The target was molybdopterin-guanine dinucleotide biosynthesis protein B from Bacillaceae, with the sequence: MAMGVNPVILQIVGYQNSGKTTLMCQLIEEATRHNLRVGTMKHHGHGGKPDSASLNKDSDKHYAAGAVASAVEGAGVLQLTAQLNQDDPEGLLAVLQAMPLDLILIEGYKHWPYPKVVLLKNQQDEKLLEQVNHTIAVVSLEERPQMTTYPVFLRGDEEQLLLWLVSYIRRQQHA

The starting binder was an antibody Fv: VH: EVQLVESGGGLVQPGKSLKLSCEASGFKFEAFDMHWVRQAPGRGLESVAYITNYLGKTKYADAVKGRFTVSRDNAKNLLFLQMNILKSEDTAMYYCAREFMALDYWGQGTMVTVSS VL: DIQMTQSPSSLPASLGDRVTINCQASQDVRNLLNWYQQKPGKAPKLLIYYTKNLADGVPSRFSGSGSGRDSSFTISSLESEDIGSYYCQQDLYYPYTFGPGTKLEIK

The site comprised a helical stretch from E159 to Q172, helix residues R33 and H34, strand residue F153, and loops including H134 to I136 and T149 to P151. Binder residues are marked VH or VL and numbered sequentially along each chain; unmarked residues belong to the target. All structures and binding outcomes were computed rather than measured.

The first variant, VH D33Y, was predicted to associate far less readily than the starting design, which remained the current lead. VH D33, in CDR-H1, had formed a salt bridge with R171, and the variant could not be placed reliably. Exchanging a compact carboxylate for a bulky, neutral ring probably deprived the arginine of a charge partner.

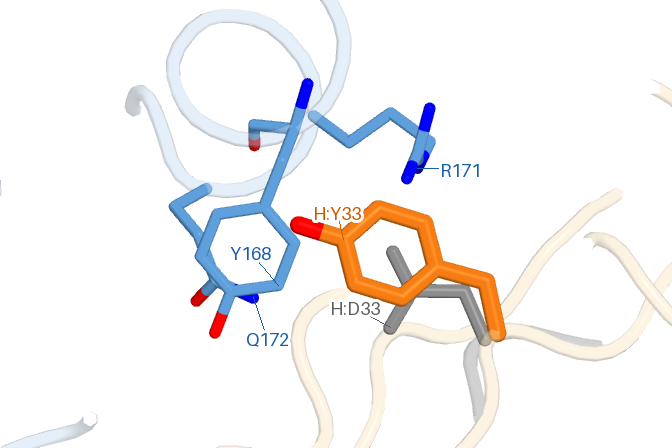
VH D33Y, laid onto the earlier pose near Y168, R171 and Q172, with the old side chain gray, the new one orange and target residues blue. Each close-up shows one of several predicted models, with close polar atoms joined by dashes; a bond that most other predictions lack is treated as absent in the text.

VH D33N + VH Y54E + VL L32R + VL Y50E was a much weaker predicted binder, with no dependable pose. It neutralized the same aspartate and put charges where VH Y54 had met H134, VL L32 had met L163, and VL Y50 had covered Q160, L163 and W164. Any of these could have been responsible.

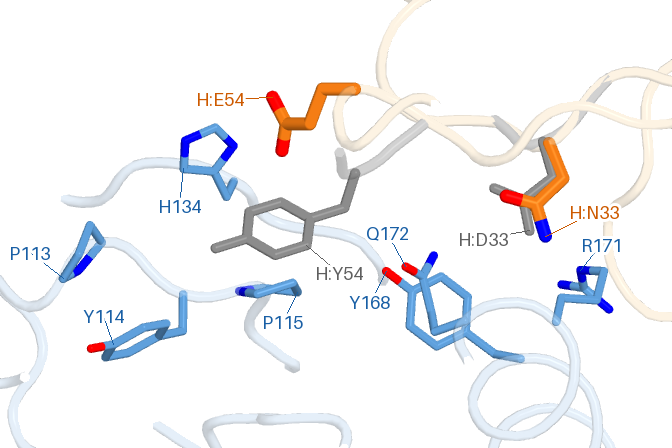
VH Y54E and VH D33N on the earlier pose, near P115, H134, Y168 and R171.

With VL Y49T, predicted affinity fell sharply and the binding mode became uncertain. This framework tyrosine had only grazed Q160, so its contacts did not explain the loss. It may have supported neighbouring loop residues.

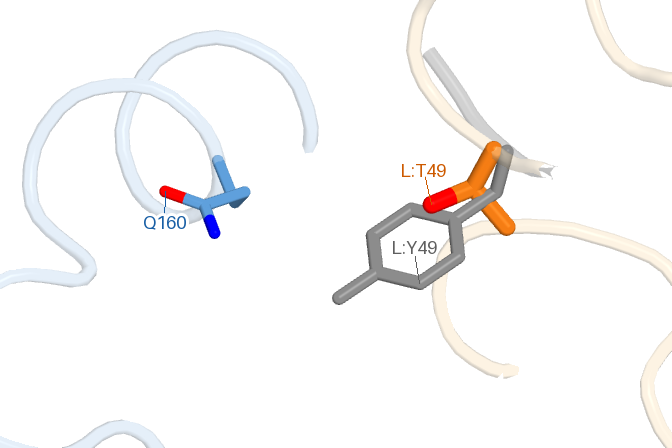
VL Y49T on the earlier pose, beside Q160.

VL D91E was expected to improve recognition of the target and became the current lead. The CDR-L3 aspartate had scarcely reached S167, whereas glutamate formed a hydrogen bond with it and a salt bridge with R171. The additional methylene apparently brought the same charge within reach of both.

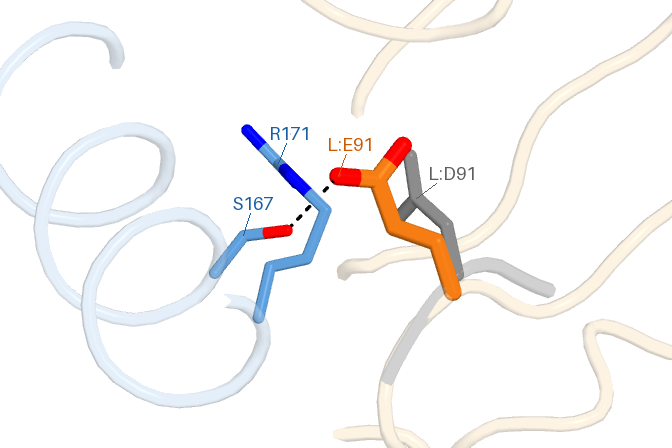
VL D91E with S167 and R171.

VH D33Q + VH Y50Q + VH T52Q + VH Y54L was a large predicted regression and yielded no reliable complex. The first three positions had surrounded R171, with VH Y50 hydrogen-bonding to its backbone. In the current lead, VH Y54 lay along H134 to I136 and bonded to the T135 backbone, which a leucine side chain could not do. The individual costs could not be separated.

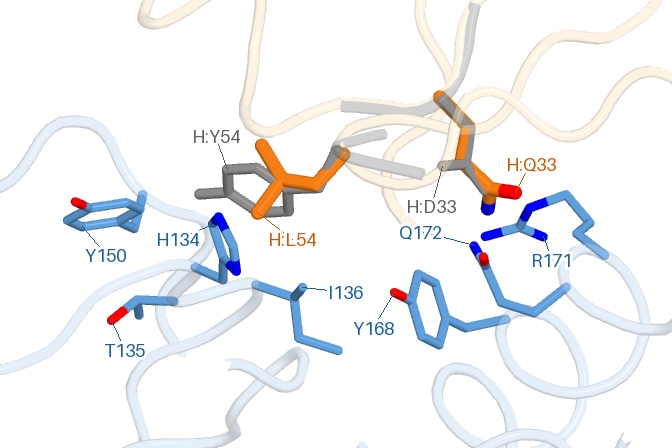
VH Y54L and VH D33Q on the earlier pose, near H134, T135, I136 and R171.

VL Y50G bound far worse in the model and was dropped. The CDR-L2 tyrosine had rested against Q160, L163 and W164. Although the new pose was unresolved, glycine offered no side chain, suggesting that this largely hydrophobic helix face needed covering.

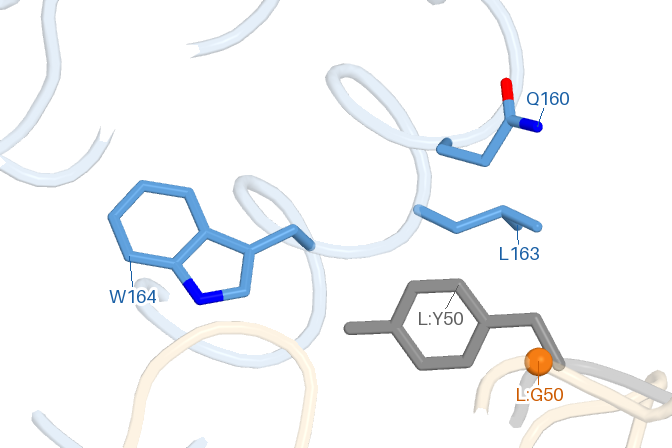
VL Y50G with Q160, L163 and W164.

VH Y54I + VH F100W + VL L32V + VL Y50L was predicted to associate much less readily, without a trustworthy pose. It enlarged the CDR-H3 ring lying against P151, F153 and W164, shortened a contact with L163, and made two interface tyrosines aliphatic. Retaining hydrophobic character was apparently insufficient in this combination.

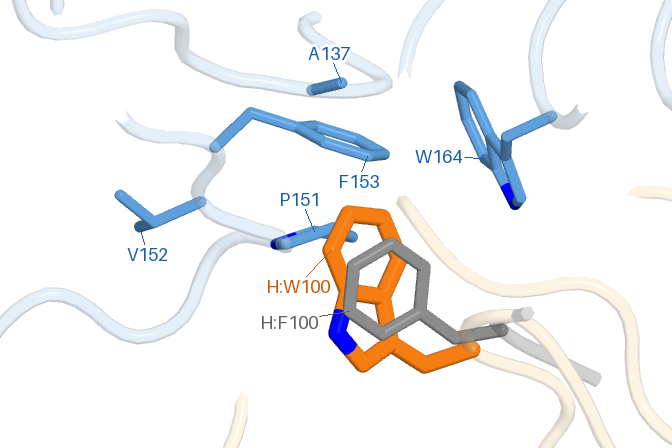
VH F100W with P151, F153 and W164.

VH Y50S + VH Y54F + VL Y50H + VL Y93V was also a far weaker predicted binder and could not be positioned with confidence. It removed tyrosines that had contacted R171, the H134 loop, the L163 and W164 patch, and R170, respectively. Lost ring surface and hydroxyl groups were both plausible causes.

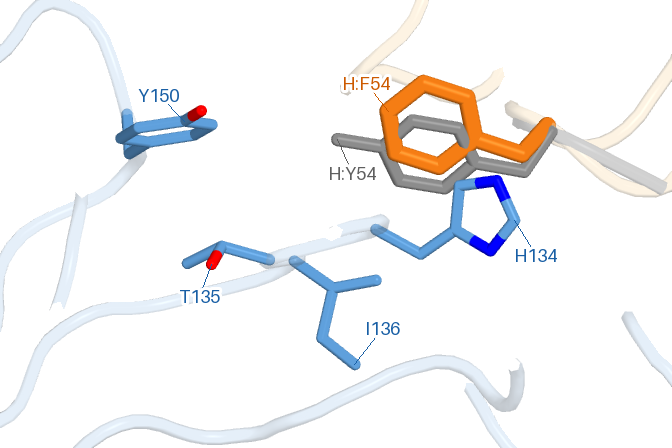
VH Y54F on the earlier pose, near H134, T135 and I136.

For VH K28F + VH Y50M + VH L55F + VL Y50A, computed affinity dropped steeply and no clear pose emerged. Phenylalanines replaced a lysine against Y150 and a leucine at the fringe of P115 and Q172, while both chains lost their tyrosine at position 50. The earlier glycine variant made VL Y50A a suspect, though not an isolated cause.

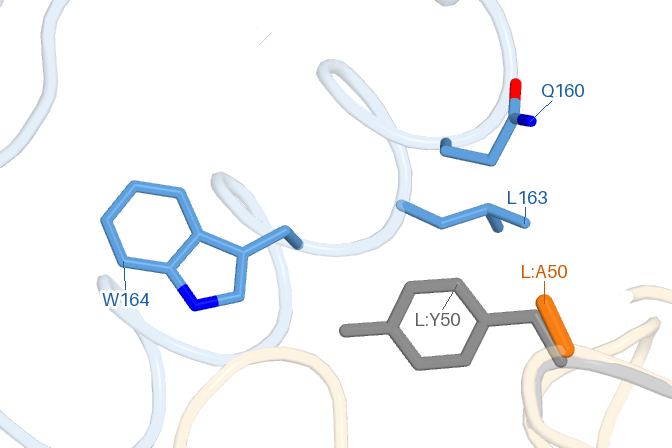
VL Y50A on the earlier pose, near Q160, L163 and W164.

VH F32M + VH K59M + VH F100W + VL Y93D was expected to leave recognition about the same and was not retained. VH M32 preserved the P151 contact, and VH M59 touched H174, where lysine had only brushed R170 and Q173. VH W100 kept P151 and exchanged packing against F153 and W164 for T149, Y150 and a backbone hydrogen bond with W164. VL D93 replaced packing against R170 with a salt bridge. Gains and losses may have cancelled, but tryptophan was evidently tolerable at VH 100 in this setting.

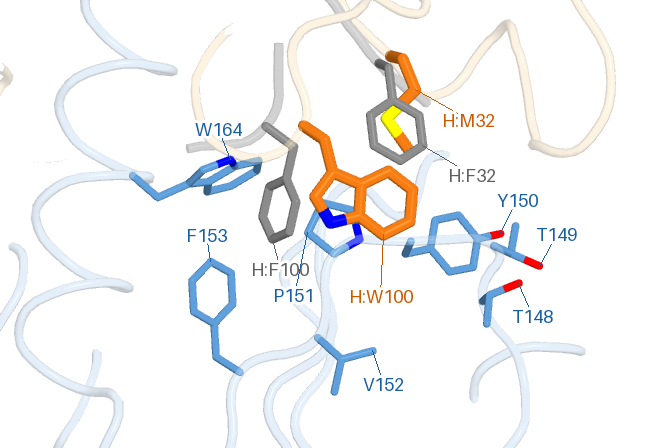
VH F100W and VH F32M with T149, Y150, P151, F153 and W164.

VH A31I was a predicted improvement and became the current lead. Both CDR-H1 side chains contacted Y150, but the larger isoleucine probably buried more of its ring. Elsewhere, VH Y54 gained contact with P115, while VH K28 lost its packing against Y150 and VH N53 its hydrogen bond to Y168, so the contacts explained the gain only partly.

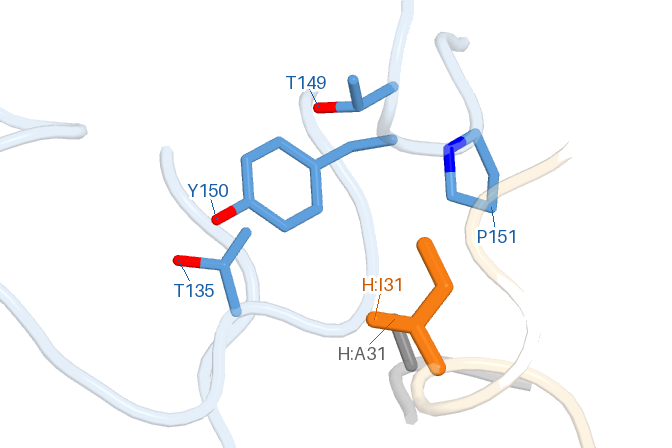
VH A31I with T149, Y150 and P151.

VL L32F brought no clear gain or loss in modelled binding and was set aside. The CDR-L1 ring extended the original L163 contact to H34 and V166, but the salt bridge between VL E91 and R171 disappeared, perhaps offsetting the wider packing.

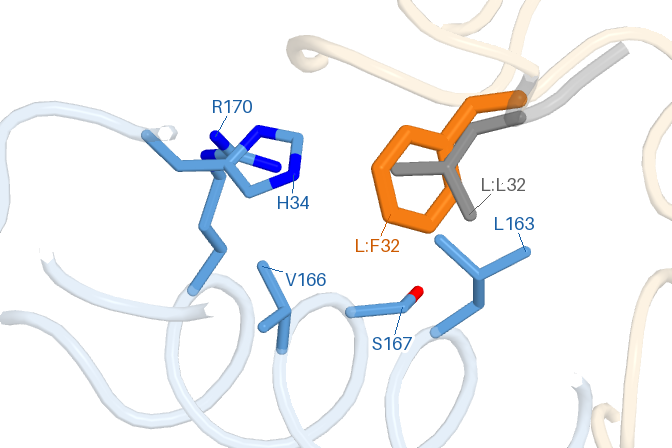
VL L32F with H34, L163 and V166.

VH K28L + VH E99Q + VH M101Q + VL L32F was predicted to associate more readily and became the current lead. VH L28 packed against T149 and Y150, where lysine had touched the former and hydrogen-bonded to the latter. In CDR-H3, VH Q99 stayed against R171 without the salt bridge, and VH Q101 preserved the methionine's contacts with F153 and W164. VL F32 spread from L163 to H34, V166 and S167, this time with the VL E91 salt bridge present. Nearby, VH I31 reached I136, VH T52 bonded to Q172, and VH N53 regained Y168. Because VL L32F alone had been neutral, the gain presumably depended on the VH replacements, although none could be credited individually.

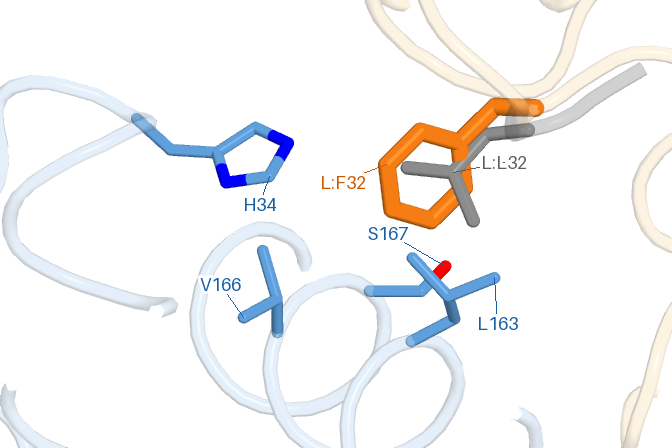
VL L32F with H34, L163, V166 and S167.

VH Y50R was a much weaker predicted binder, and its placement was uncertain. The CDR-H2 tyrosine had packed against R171 and hydrogen-bonded to its backbone. Arginine removed the aromatic ring and probably brought repulsion near R170 and R171.

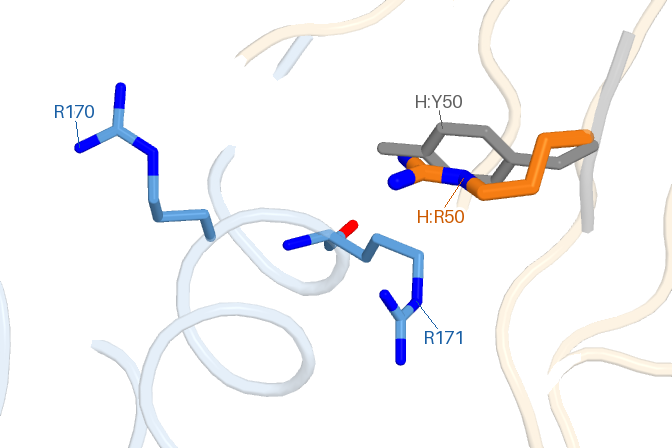
VH Y50R on the earlier pose, beside R170 and R171.

With VH T52S + VL R30V + VL F32N + VL Y96R, predicted affinity fell heavily and no credible pose remained. VH T52 had engaged R171 and Q172, VL R30 had bonded to the R33 backbone, VL F32 had covered the patch around L163, and VL Y96 had rested against R171. Lost packing and another positive charge beside R171 were possible contributors.

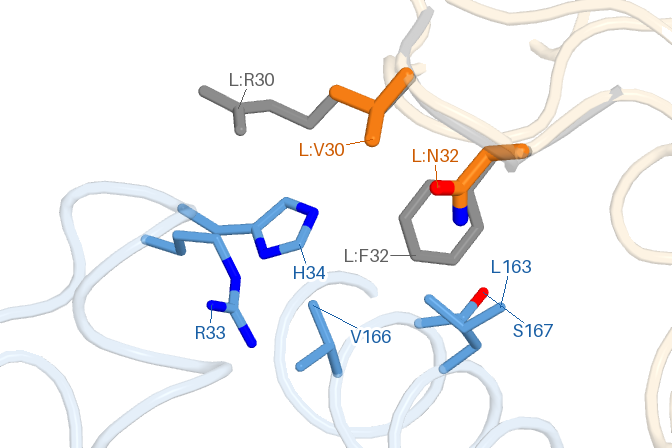
VL F32N and VL R30V on the earlier pose, near R33, H34, L163 and V166.

The best design carried VH K28L + VH A31I + VH E99Q + VH M101Q + VL L32F + VL D91E. It had a confidently modelled interface and was predicted to bind far better than the starting Fv.

Its sequence was: VH: EVQLVESGGGLVQPGKSLKLSCEASGFLFEIFDMHWVRQAPGRGLESVAYITNYLGKTKYADAVKGRFTVSRDNAKNLLFLQMNILKSEDTAMYYCARQFQALDYWGQGTMVTVSS VL: DIQMTQSPSSLPASLGDRVTINCQASQDVRNFLNWYQQKPGKAPKLLIYYTKNLADGVPSRFSGSGSGRDSSFTISSLESEDIGSYYCQQELYYPYTFGPGTKLEIK

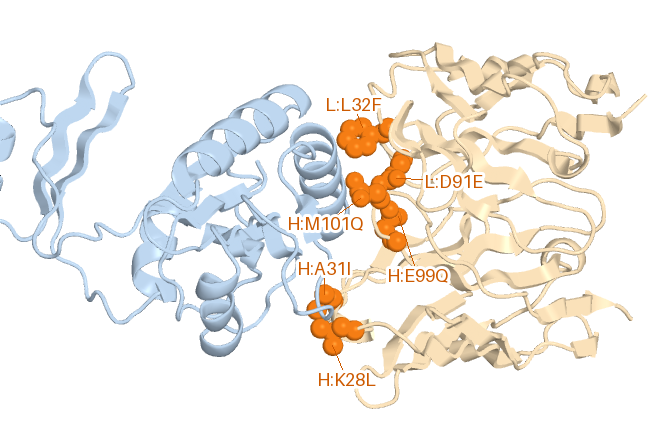
The final complex, with the target pale blue, the binder pale orange and side chains differing from the start as orange spheres.

Overall, the predictions favored surrounding R171 with an aspartate at VH 33, a glutamate at VL 91 long enough to reach both it and S167, and tyrosines at VH 50 and VL 96. A further charge at VH 99 was dispensable in the final combination. The surface spanning P151, F153, L163 and W164 suited aromatic side chains at VH 100 and VL 50, and Y150 suited a larger hydrophobic residue at VH 31. Leucine or phenylalanine served at VL 32, while tyrosine at VH 54 remained a cautious choice, having been replaced only in combinations. The predictions argued against removing the VH 33 carboxylate, placing positive charge beside R171, or shrinking VL Y50 or its framework neighbour VL Y49.